Mutations in a minibinder designed against a ToxN/AbiQ family toxin

The target is a ToxN/AbiQ family toxin of a type III toxin-antitoxin system from Lactobacillaceae.

Target sequence: MNWCSIDETYLNYLKSYESRIPYSDYGVNHFNPFFRPLFEIEPGIIFVGAISHPQDRHRKMKNKPDFRKIFIPVHGRDGRIKKHFAGVVHLNYMFPAPESAIFNVTAQNITNFRRFSTEQQKSKYIDLLNKELKVINNEENIASRAYKLYLRKQKFPQYPISRRCFNYDKLIDLAKKWND

Starting binder sequence: SEVARQNARDARRLERLQRTLRSLRDQLSRAKRQRRKTPSVQRRKRELFRAIRRTLRQNQAVLDRQEARAAAQ

Modelled complex:
């Protein structure tokens, strides 16, 4: 998977039906990091995930099939490697998007999505994103977890974990009808 | 060389697109701060979203062209 930005008008369109859809604001030059593809449910309809800032309440939560804590390796002041709590992934908040609503984010184009005061700030942020993405792709295997969660929601909609998920059939229908 | 000329043209285009994008984002931010959400303000915001989207797509097309050129070398 790779980092991406989601069209703000598409997010607002989905939020009219599901208020828990993550937000993006193109006007404040603030990059809300999404990643894709979790899986492609139909040609051109891609499920995407988001990473959120870690909060104190998250530290106490256990990992679940729909909730993953993301820890990355960082160097301490003494040069030792330690784990830094970088964020959380709420897979129950994954949602479909058409390809036309998705913009890939790379080291080459990241200044289109976020302002940096210095090259050092930019390099540090890219390093953070690369470390997070490595954990998301490899150690946590987020795409596989997402697809299993989707299947569980569809097959067993009354399970407590499934009831935390969105109505994917409705969101897929909305994604297919989106005309910007 | 031809590659060097193509890279220079693409670099200048990227700089122009980035200036345009910055200006559009600043205009959108100001439009979102308007106290009155009149129909004309809402139309302006929609126009700015479309312009930002077009500018991002144009920027990515230039980057894709540079990537393809580099891979052919």
């Amino acid at each position: 998977m790779n980092w991406c930005s989601i069209d703000e008008t598409y997010l607002n369109y989905l939020k009219s039906y599901e208020s828990r859809i993550p937000y993006s604001d193109y006007g404040v030059n603030h990059f809300n990091p999404f990643f894709r593809p979790l899986f492609e449910i139909e040609p051109g309809i891609i499920f995407v995930g988001a990473i959120s800032h870690p909060q104190d309440r998250h530290r106490k939560m256990k990992n679940k099939p729909d909730f993953r804590k993301i820890f990355i390796p960082v160097h301490g002041r003494d040069g030792r490697i330690k784990k830094h709590f970088a964020g959380v992934v709420h897979l129950n908040y994954m949602f479909p998007a058409p390809e036309s609503a998705i913009f890939n984010v790379t080291a080459q184009n990241i200044t289109n999505f976020r302002r940096f005061s210095t090259e050092q700030q930019k390099s540090k942020y890219i390093d953070l994103l690369n470390k997070e993405l490595k954990v998301i792709n490899n150690e946590e295997n987020i795409a596989s977890r997402a697809y299993k969660l989707y299947l569980r929601k569809q097959k067993f909609p009354q399970y407590p974990i499934s009831r935390r998920c969105f109505n994917y059939d409705k969101l897929i229908d909305l994604a297919k009808k989106w005309n910007d | 060389s031809e590659v060097a000329r193509q890279n220079a043209r693409d670099a200048r285009r990227l700089e122009r697109l980035q200036r345009t994008l910055r200006s559009l984002r600043d205009q959108l931010s100001r439009a979102k701060r308007q106290r009155r959400k009149t129909p004309s303000v809402q139309r302006r915001k929609r126009e700015l979203f479309r312009a930002i989207r077009r500018t991002l797509r144009q920027n990515q097309a230039v980057l894709d062209r540079q990537e393809a050129r580099a891979a052919a070398q």

All structures and outcomes described here are computed predictions, and none is a laboratory measurement.

Step 1 makes R50Y+N59I in the binder's second helix. R50 only grazes target D180, while N59 forms a hydrogen bond with target N112. The variant ranks far worse than the starting design. The prediction cannot place it on the target with confidence, so its contacts are unknown. Isoleucine cannot make the side-chain hydrogen bond that asparagine offers, which may be the cause, but the aromatic ring at position 50 could also contribute.

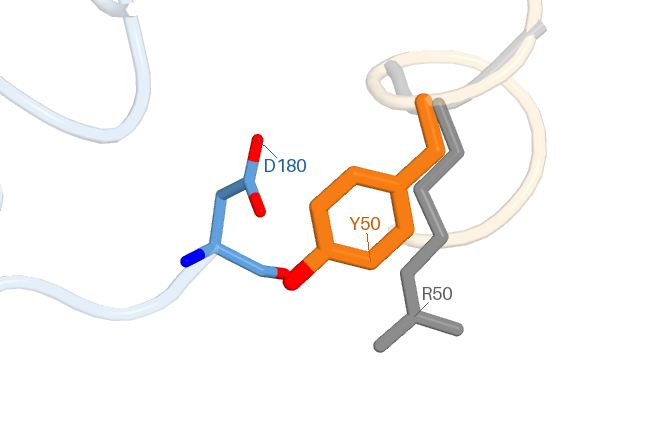
R50Y near target D180, with the variant laid onto the earlier design's pose; in the close-ups the old side chain is gray, the new one orange and target residues blue. Dashes in these pictures mark polar contacts in a single prediction; some don't hold up in repeat predictions, and the text doesn't count them.

Step 2 returns to the starting design with S40A+F49R, both in the second helix. S40 has no lasting contact with the target, and F49 rests against target E8 and T9. The ranking is essentially unchanged, and the mutations are not kept. A40 also stays clear of the target. R49 lies against the same residues as the phenylalanine and adds a salt bridge to target E8. Position 49 apparently does not need an aromatic ring, although the new charge pair brings no evident net gain.

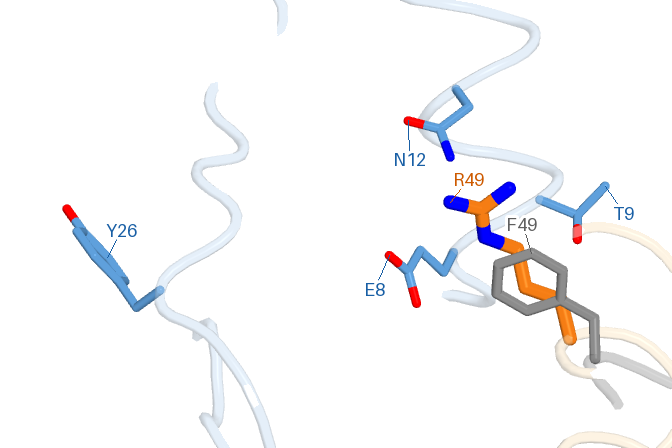
F49R with target E8, T9, N12 and Y26.

Step 3 tests R53H alone. In the second helix, R53 forms salt bridges with target D7 and D180, hydrogen bonds to target T9 and lies against target F103. The variant is a much poorer predicted binder, and no reliable complex is obtained. Histidine is shorter than arginine and mostly uncharged at neutral pH, so it probably can neither span the aspartates nor balance their charge. With nothing else changed, this points to R53 as an anchor of the interface.

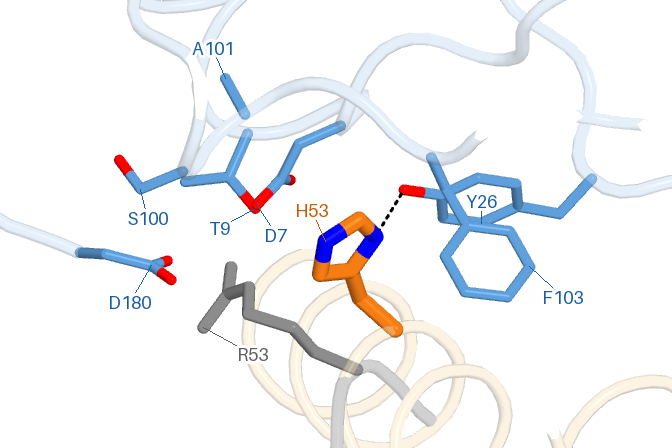
R53H with target D7, T9, F103, D180 and neighboring residues.

Step 4 changes both helices with L28T+I52F. Binder L28, in the first helix, touches target Y26 and G27, and binder I52, in the second, also meets target Y26. This pair comes out far behind in the prediction, which leaves the binder's position uncertain. Threonine is smaller and more polar than leucine, and phenylalanine is bulkier than isoleucine. Either could spoil the fit around the target tyrosine, and their effects cannot be separated.

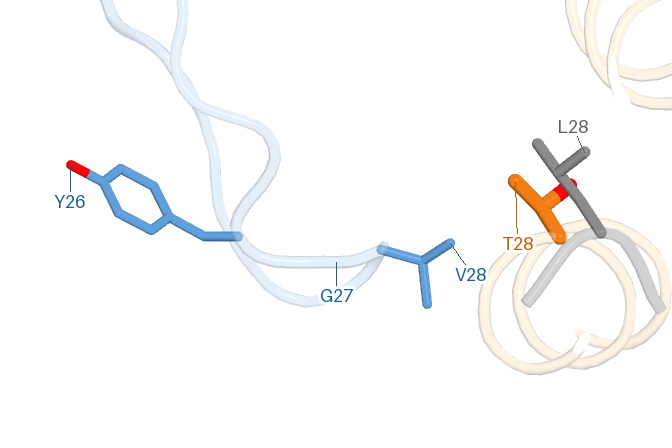
L28T with target Y26, G27 and V28.

Step 5 introduces Q18K+R25K in the first helix. Binder Q18 brushes target T111 and N112, and binder R25 hydrogen bonds to the backbone of target Y26 and N112. The variant ranks about level with the starting design and is not carried forward. K18 remains peripheral, while K25 keeps the backbone hydrogen bonds and settles against target Y26 and V28. Elsewhere, the salt bridge from binder K32 to target D25 drops out. Lysine seems an adequate substitute at position 25, probably because it is also a long, positive donor for backbone carbonyls.

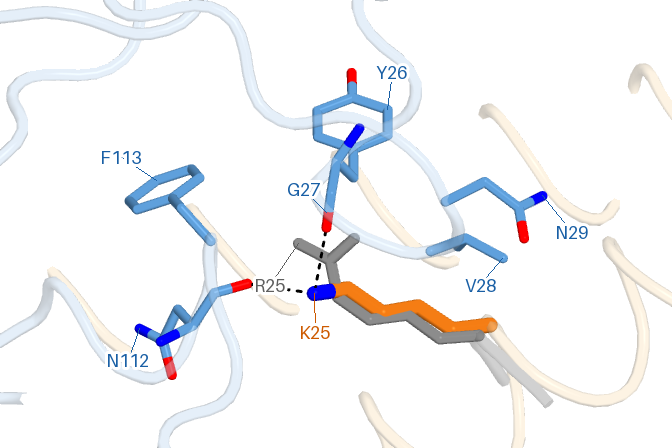
R25K with target Y26, V28, N112 and neighboring residues.

Step 6 combines L28A+Q60R. Binder L28 covers target Y26 and G27, and Q60, in the second helix, hydrogen bonds to target N109. The result ranks far worse, with no dependable placement on the target. Alanine removes most of the leucine's nonpolar surface, and arginine adds length and charge beside target N109. Both variants that shrink position 28 have fallen sharply, which casts suspicion on that change, but each carries a second mutation.

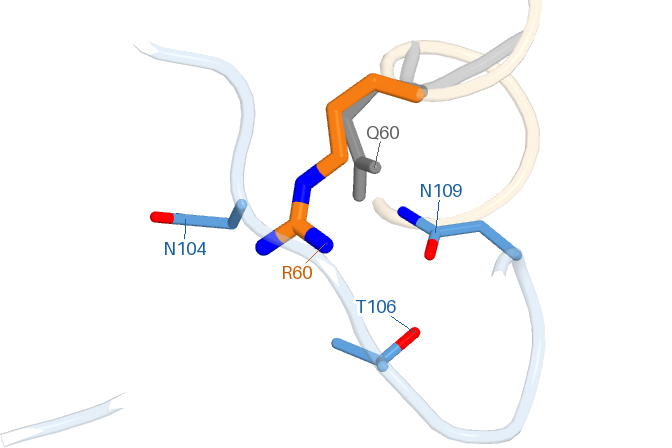
Q60R with target N104, T106 and N109, the variant laid onto the earlier design's pose.

Step 7 makes L63H toward the end of the second helix, where the leucine leans on target N109. The variant comes out behind the starting design in the prediction. H63 lies against target Q108 instead, binder Q60 loses its hydrogen bond to target N109, and binder R53 trades contact with target F103 for W178. A flat, polar ring probably fits this edge of the site less well than leucine does.

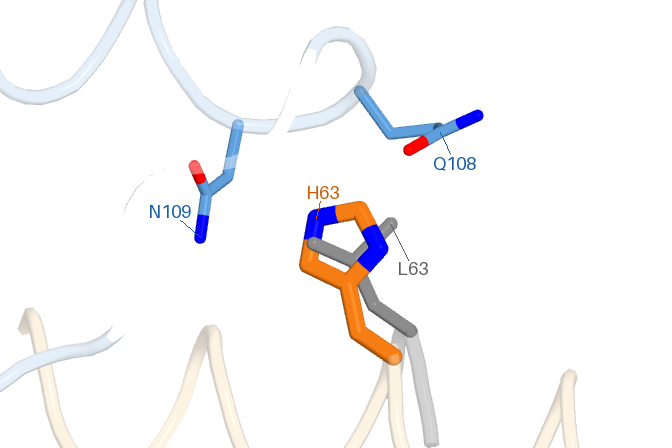
L63H with target Q108 and N109.

Step 8 makes N59S at the binder residue that hydrogen bonds to target N112. This variant is a better predicted binder and becomes the best design so far. S59 preserves the hydrogen bond, and no other contact changes, so the contacts do not explain the gain. A small hydroxyl side chain may satisfy target N112 with less crowding. That would agree with step 1, where the bulkier, nonpolar isoleucine is part of a variant that falls far behind.

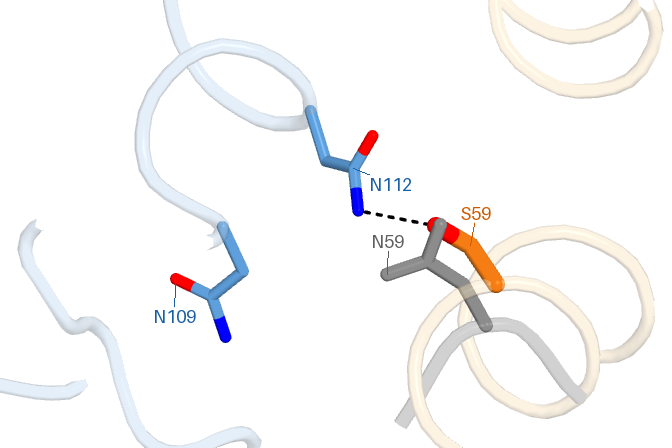
N59S with target N109 and N112.

Step 9 adds L21T+L63V to the N59S design. L21, in the first helix, rests on target N112, and L63 now contacts target Q108 as well as N109. The variant ranks worse than the best design so far. T21 still meets target N112, but V63 only skims target T106, Q108 and N109, and binder Q60 again loses its hydrogen bond. Valine may be too short for position 63. Both new residues also branch at the beta carbon, which suits a helix less than leucine does, so either may be responsible.

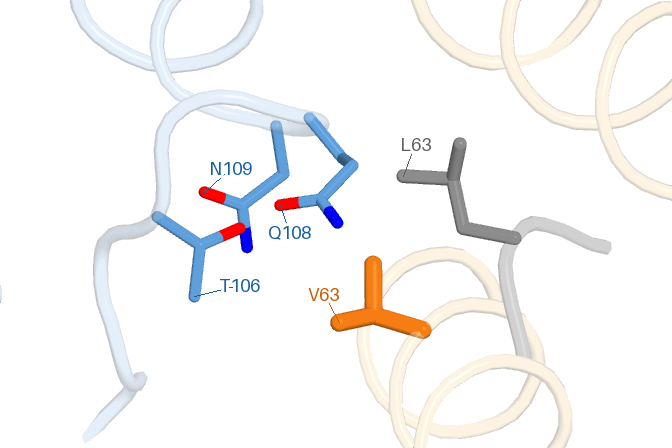
L63V with target T106, Q108 and N109.

Step 10 tests L28Q by itself, replacing the binder leucine that lies over target Y26 and G27. It yields a poorer predicted binder. Q28 gives up those contacts and hydrogen bonds to target E8. The new polar interaction apparently does not repay the lost nonpolar cover on the target loop. This isolated change supports a preference for leucine here, as steps 4 and 6 suggest.

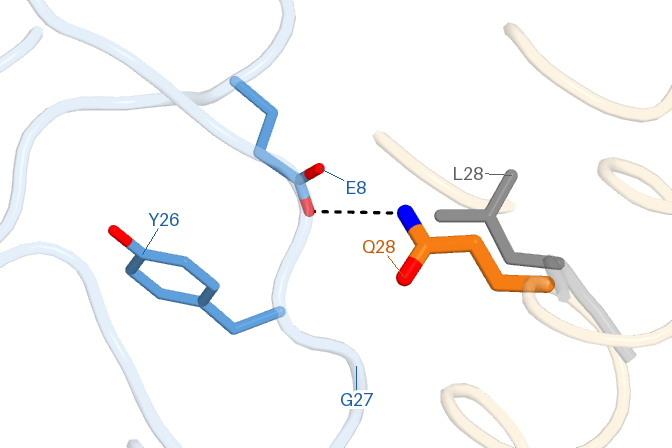
L28Q with target E8, Y26 and G27.

Step 11 pairs F49Q+L63V. Binder F49 sits against target E8 and T9, and binder L63 against target Q108 and N109. Together the mutations come out behind in the prediction. Q49 hydrogen bonds to target E8, whereas V63 makes no consistent target contact. Binder R53 also leaves target F103, and binder Q60 no longer bonds to target N109. The shared L63V makes valine a suspect here and in step 9, although this step cannot clear the glutamine.

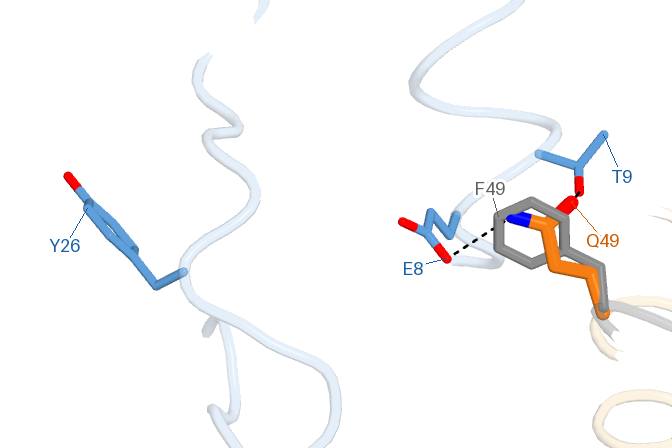
F49Q with target E8, T9 and Y26.

Step 12 makes R22M+F49Q, again on the N59S design. R22, in the first helix, lies against target R115, bringing like charges together, and F49 contacts target E8 and T9. The variant ranks better, and both mutations join the best design so far. M22 nestles against target N112 and R115, and Q49 hydrogen bonds to target E8 and T9. Methionine plausibly relieves repulsion while retaining a long side chain, and glutamine suits its polar neighbors, but neither is tested alone. The gain comes despite the loss of binder Q60's bond to target N109 and a shift of binder R53 from target F103 to W178. Those contacts therefore seem dispensable, and L63V becomes the likelier liability in step 11.

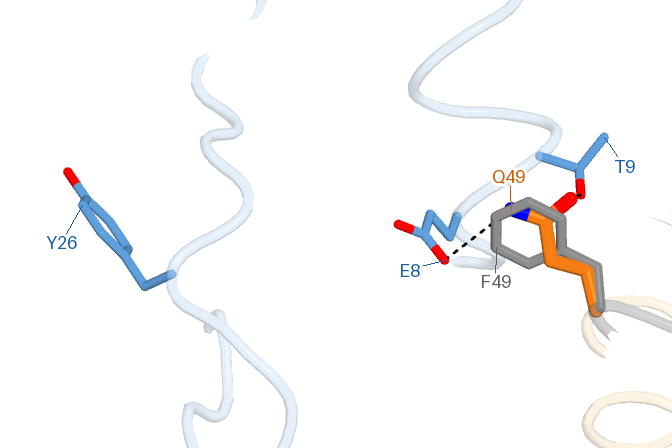
F49Q, made together with R22M, with target E8, T9 and Y26.

Step 13 applies L56I+L63V to this design. L56, in the second helix, sits on target F103 and F113, and L63 touches target N109. The variant falls far behind in the prediction. I56 still contacts both phenylalanines, while V63 has only a glancing contact with target Q108. The drop is larger than in the other L63V variants, hinting that isoleucine's branching fits the aromatic patch or the helix poorly. The contacts alone do not account for its size.

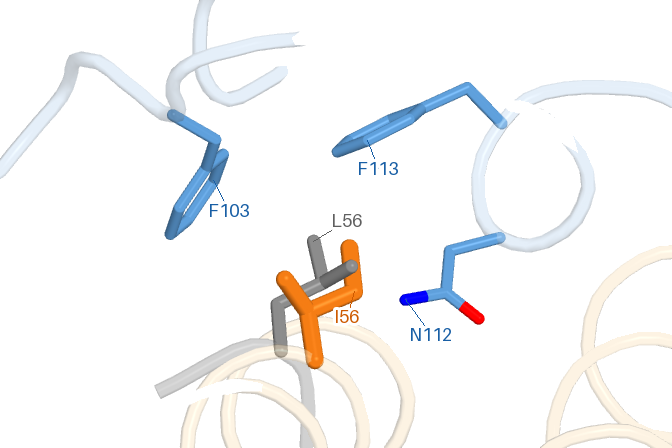
L56I with target F103, N112 and F113.

Step 14 makes R43A at a second-helix position with no persistent target contact. The ranking stays much the same, and the mutation is not retained. A43 is equally out of reach, and the only change is that binder R53 no longer touches target W178. A side chain away from the interface can apparently be trimmed at little cost.

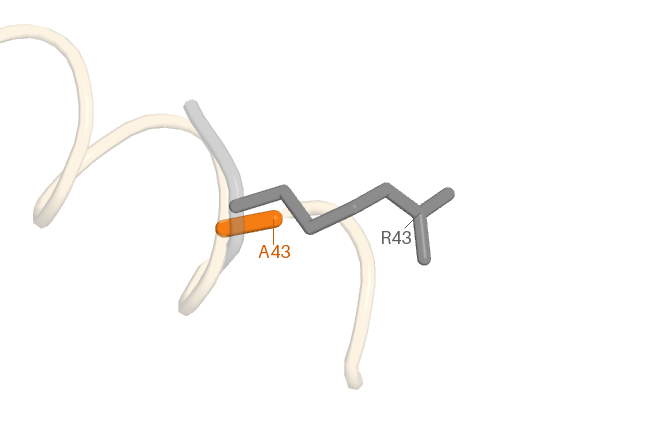
R43A, with no target residue close enough to be drawn.

Step 15 makes L14N in the first helix, where the leucine has no stable contact with the target. The variant ranks worse than the best design so far. N14 does not engage the target either, and binder R53 and Q60 even regain their contacts with target F103 and N109, respectively. The interface contacts offer no explanation. Asparagine favors helices less than leucine, so the cost may lie in the binder's own fold.

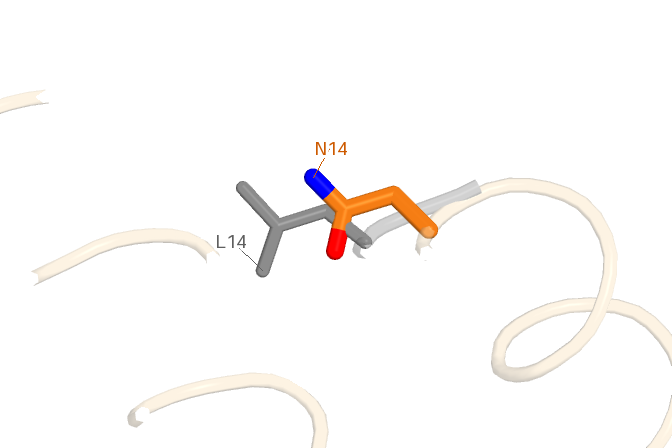
L14N, with no target residue close enough to be drawn.

Step 16 introduces S29N+K32E in the first helix. Binder S29 lightly touches target V28, and binder K32 forms salt bridges with target E8 and D25. The outcome is a poorer predicted binder. N29 makes only faint contact with target Y26 and G27. E32 lies against target Y26 without the salt bridges, and binder Q49 loses its hydrogen bonds to target E8 and T9. Placing a negative charge beside acidic residues is the likely cause, though S29N may contribute.

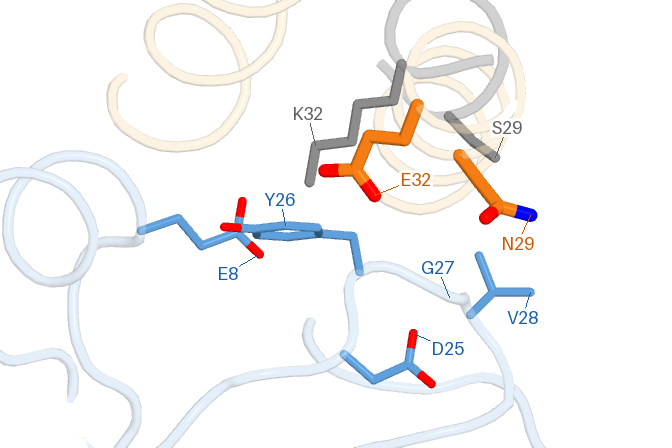
K32E and S29N with target E8, D25, Y26, G27 and V28.

Step 17 makes R13L+R57Y. R13, in the first helix, has no regular target contact, and R57, in the second, hydrogen bonds to the backbone of target S100. The variant comes out ahead in the prediction, and both mutations are kept. L13 stays off the target. Y57 retains the backbone hydrogen bond and adds contact with target F103, while binder M22 loses touch with target R115. Tyrosine's combination of a hydroxyl and an aromatic ring is a plausible source of the gain, but an indirect effect of R13L cannot be excluded.

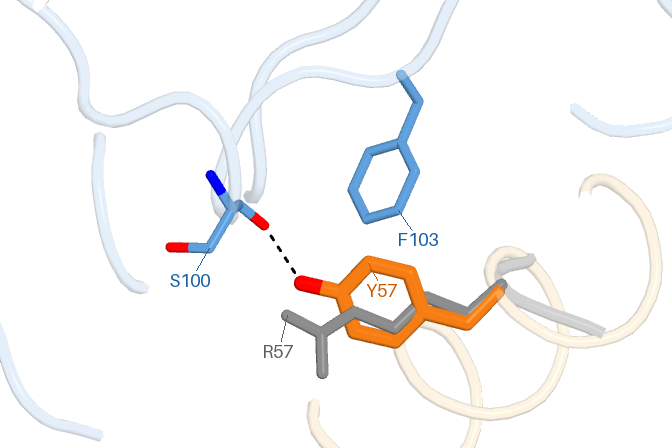
R57Y with target S100 and F103.

The best design overall carries R13L+R22M+F49Q+R57Y+N59S. It ranks far better than the starting design, and its interface is predicted with confidence.

Final binder sequence: SEVARQNARDARLLERLQRTLMSLRDQLSRAKRQRRKTPSVQRRKRELQRAIRRTLYQSQAVLDRQEARAAAQ

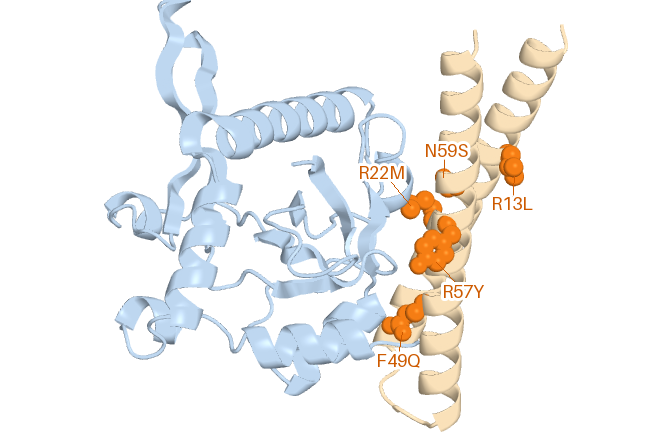
The whole final complex, with the target in pale blue, the binder in pale orange and the side chains that differ from the start as orange spheres.

Against this target, the predictions favor long, positive side chains facing the acidic residues: binder R53 toward target D7 and D180, and binder K32 toward target E8 and D25. Binder position 25 accepts arginine or lysine as a donor to the target backbone. Near target R115, the favored design has a neutral methionine at binder position 22 and a salt bridge from binder D26. A small hydrogen-bonding serine is preferred at binder position 59, facing target N112, and glutamine is accommodated at position 49, facing target E8 and T9.

The predictions also favor leucine at binder position 56, on target F103 and F113, with tyrosine at position 57 reaching target F103 and the S100 backbone. Leucine ranks best among the residues tried at binder positions 21, 28 and 63, with isolated evidence for the latter two. The clearest changes to avoid are histidine at binder position 53 or 63, glutamine at 28 and asparagine at 14, even though that position is off the interface. Variants that reverse the charge at 32, or replace interface leucines with smaller or beta-branched residues, are also disfavored, though those changes are tested only in pairs.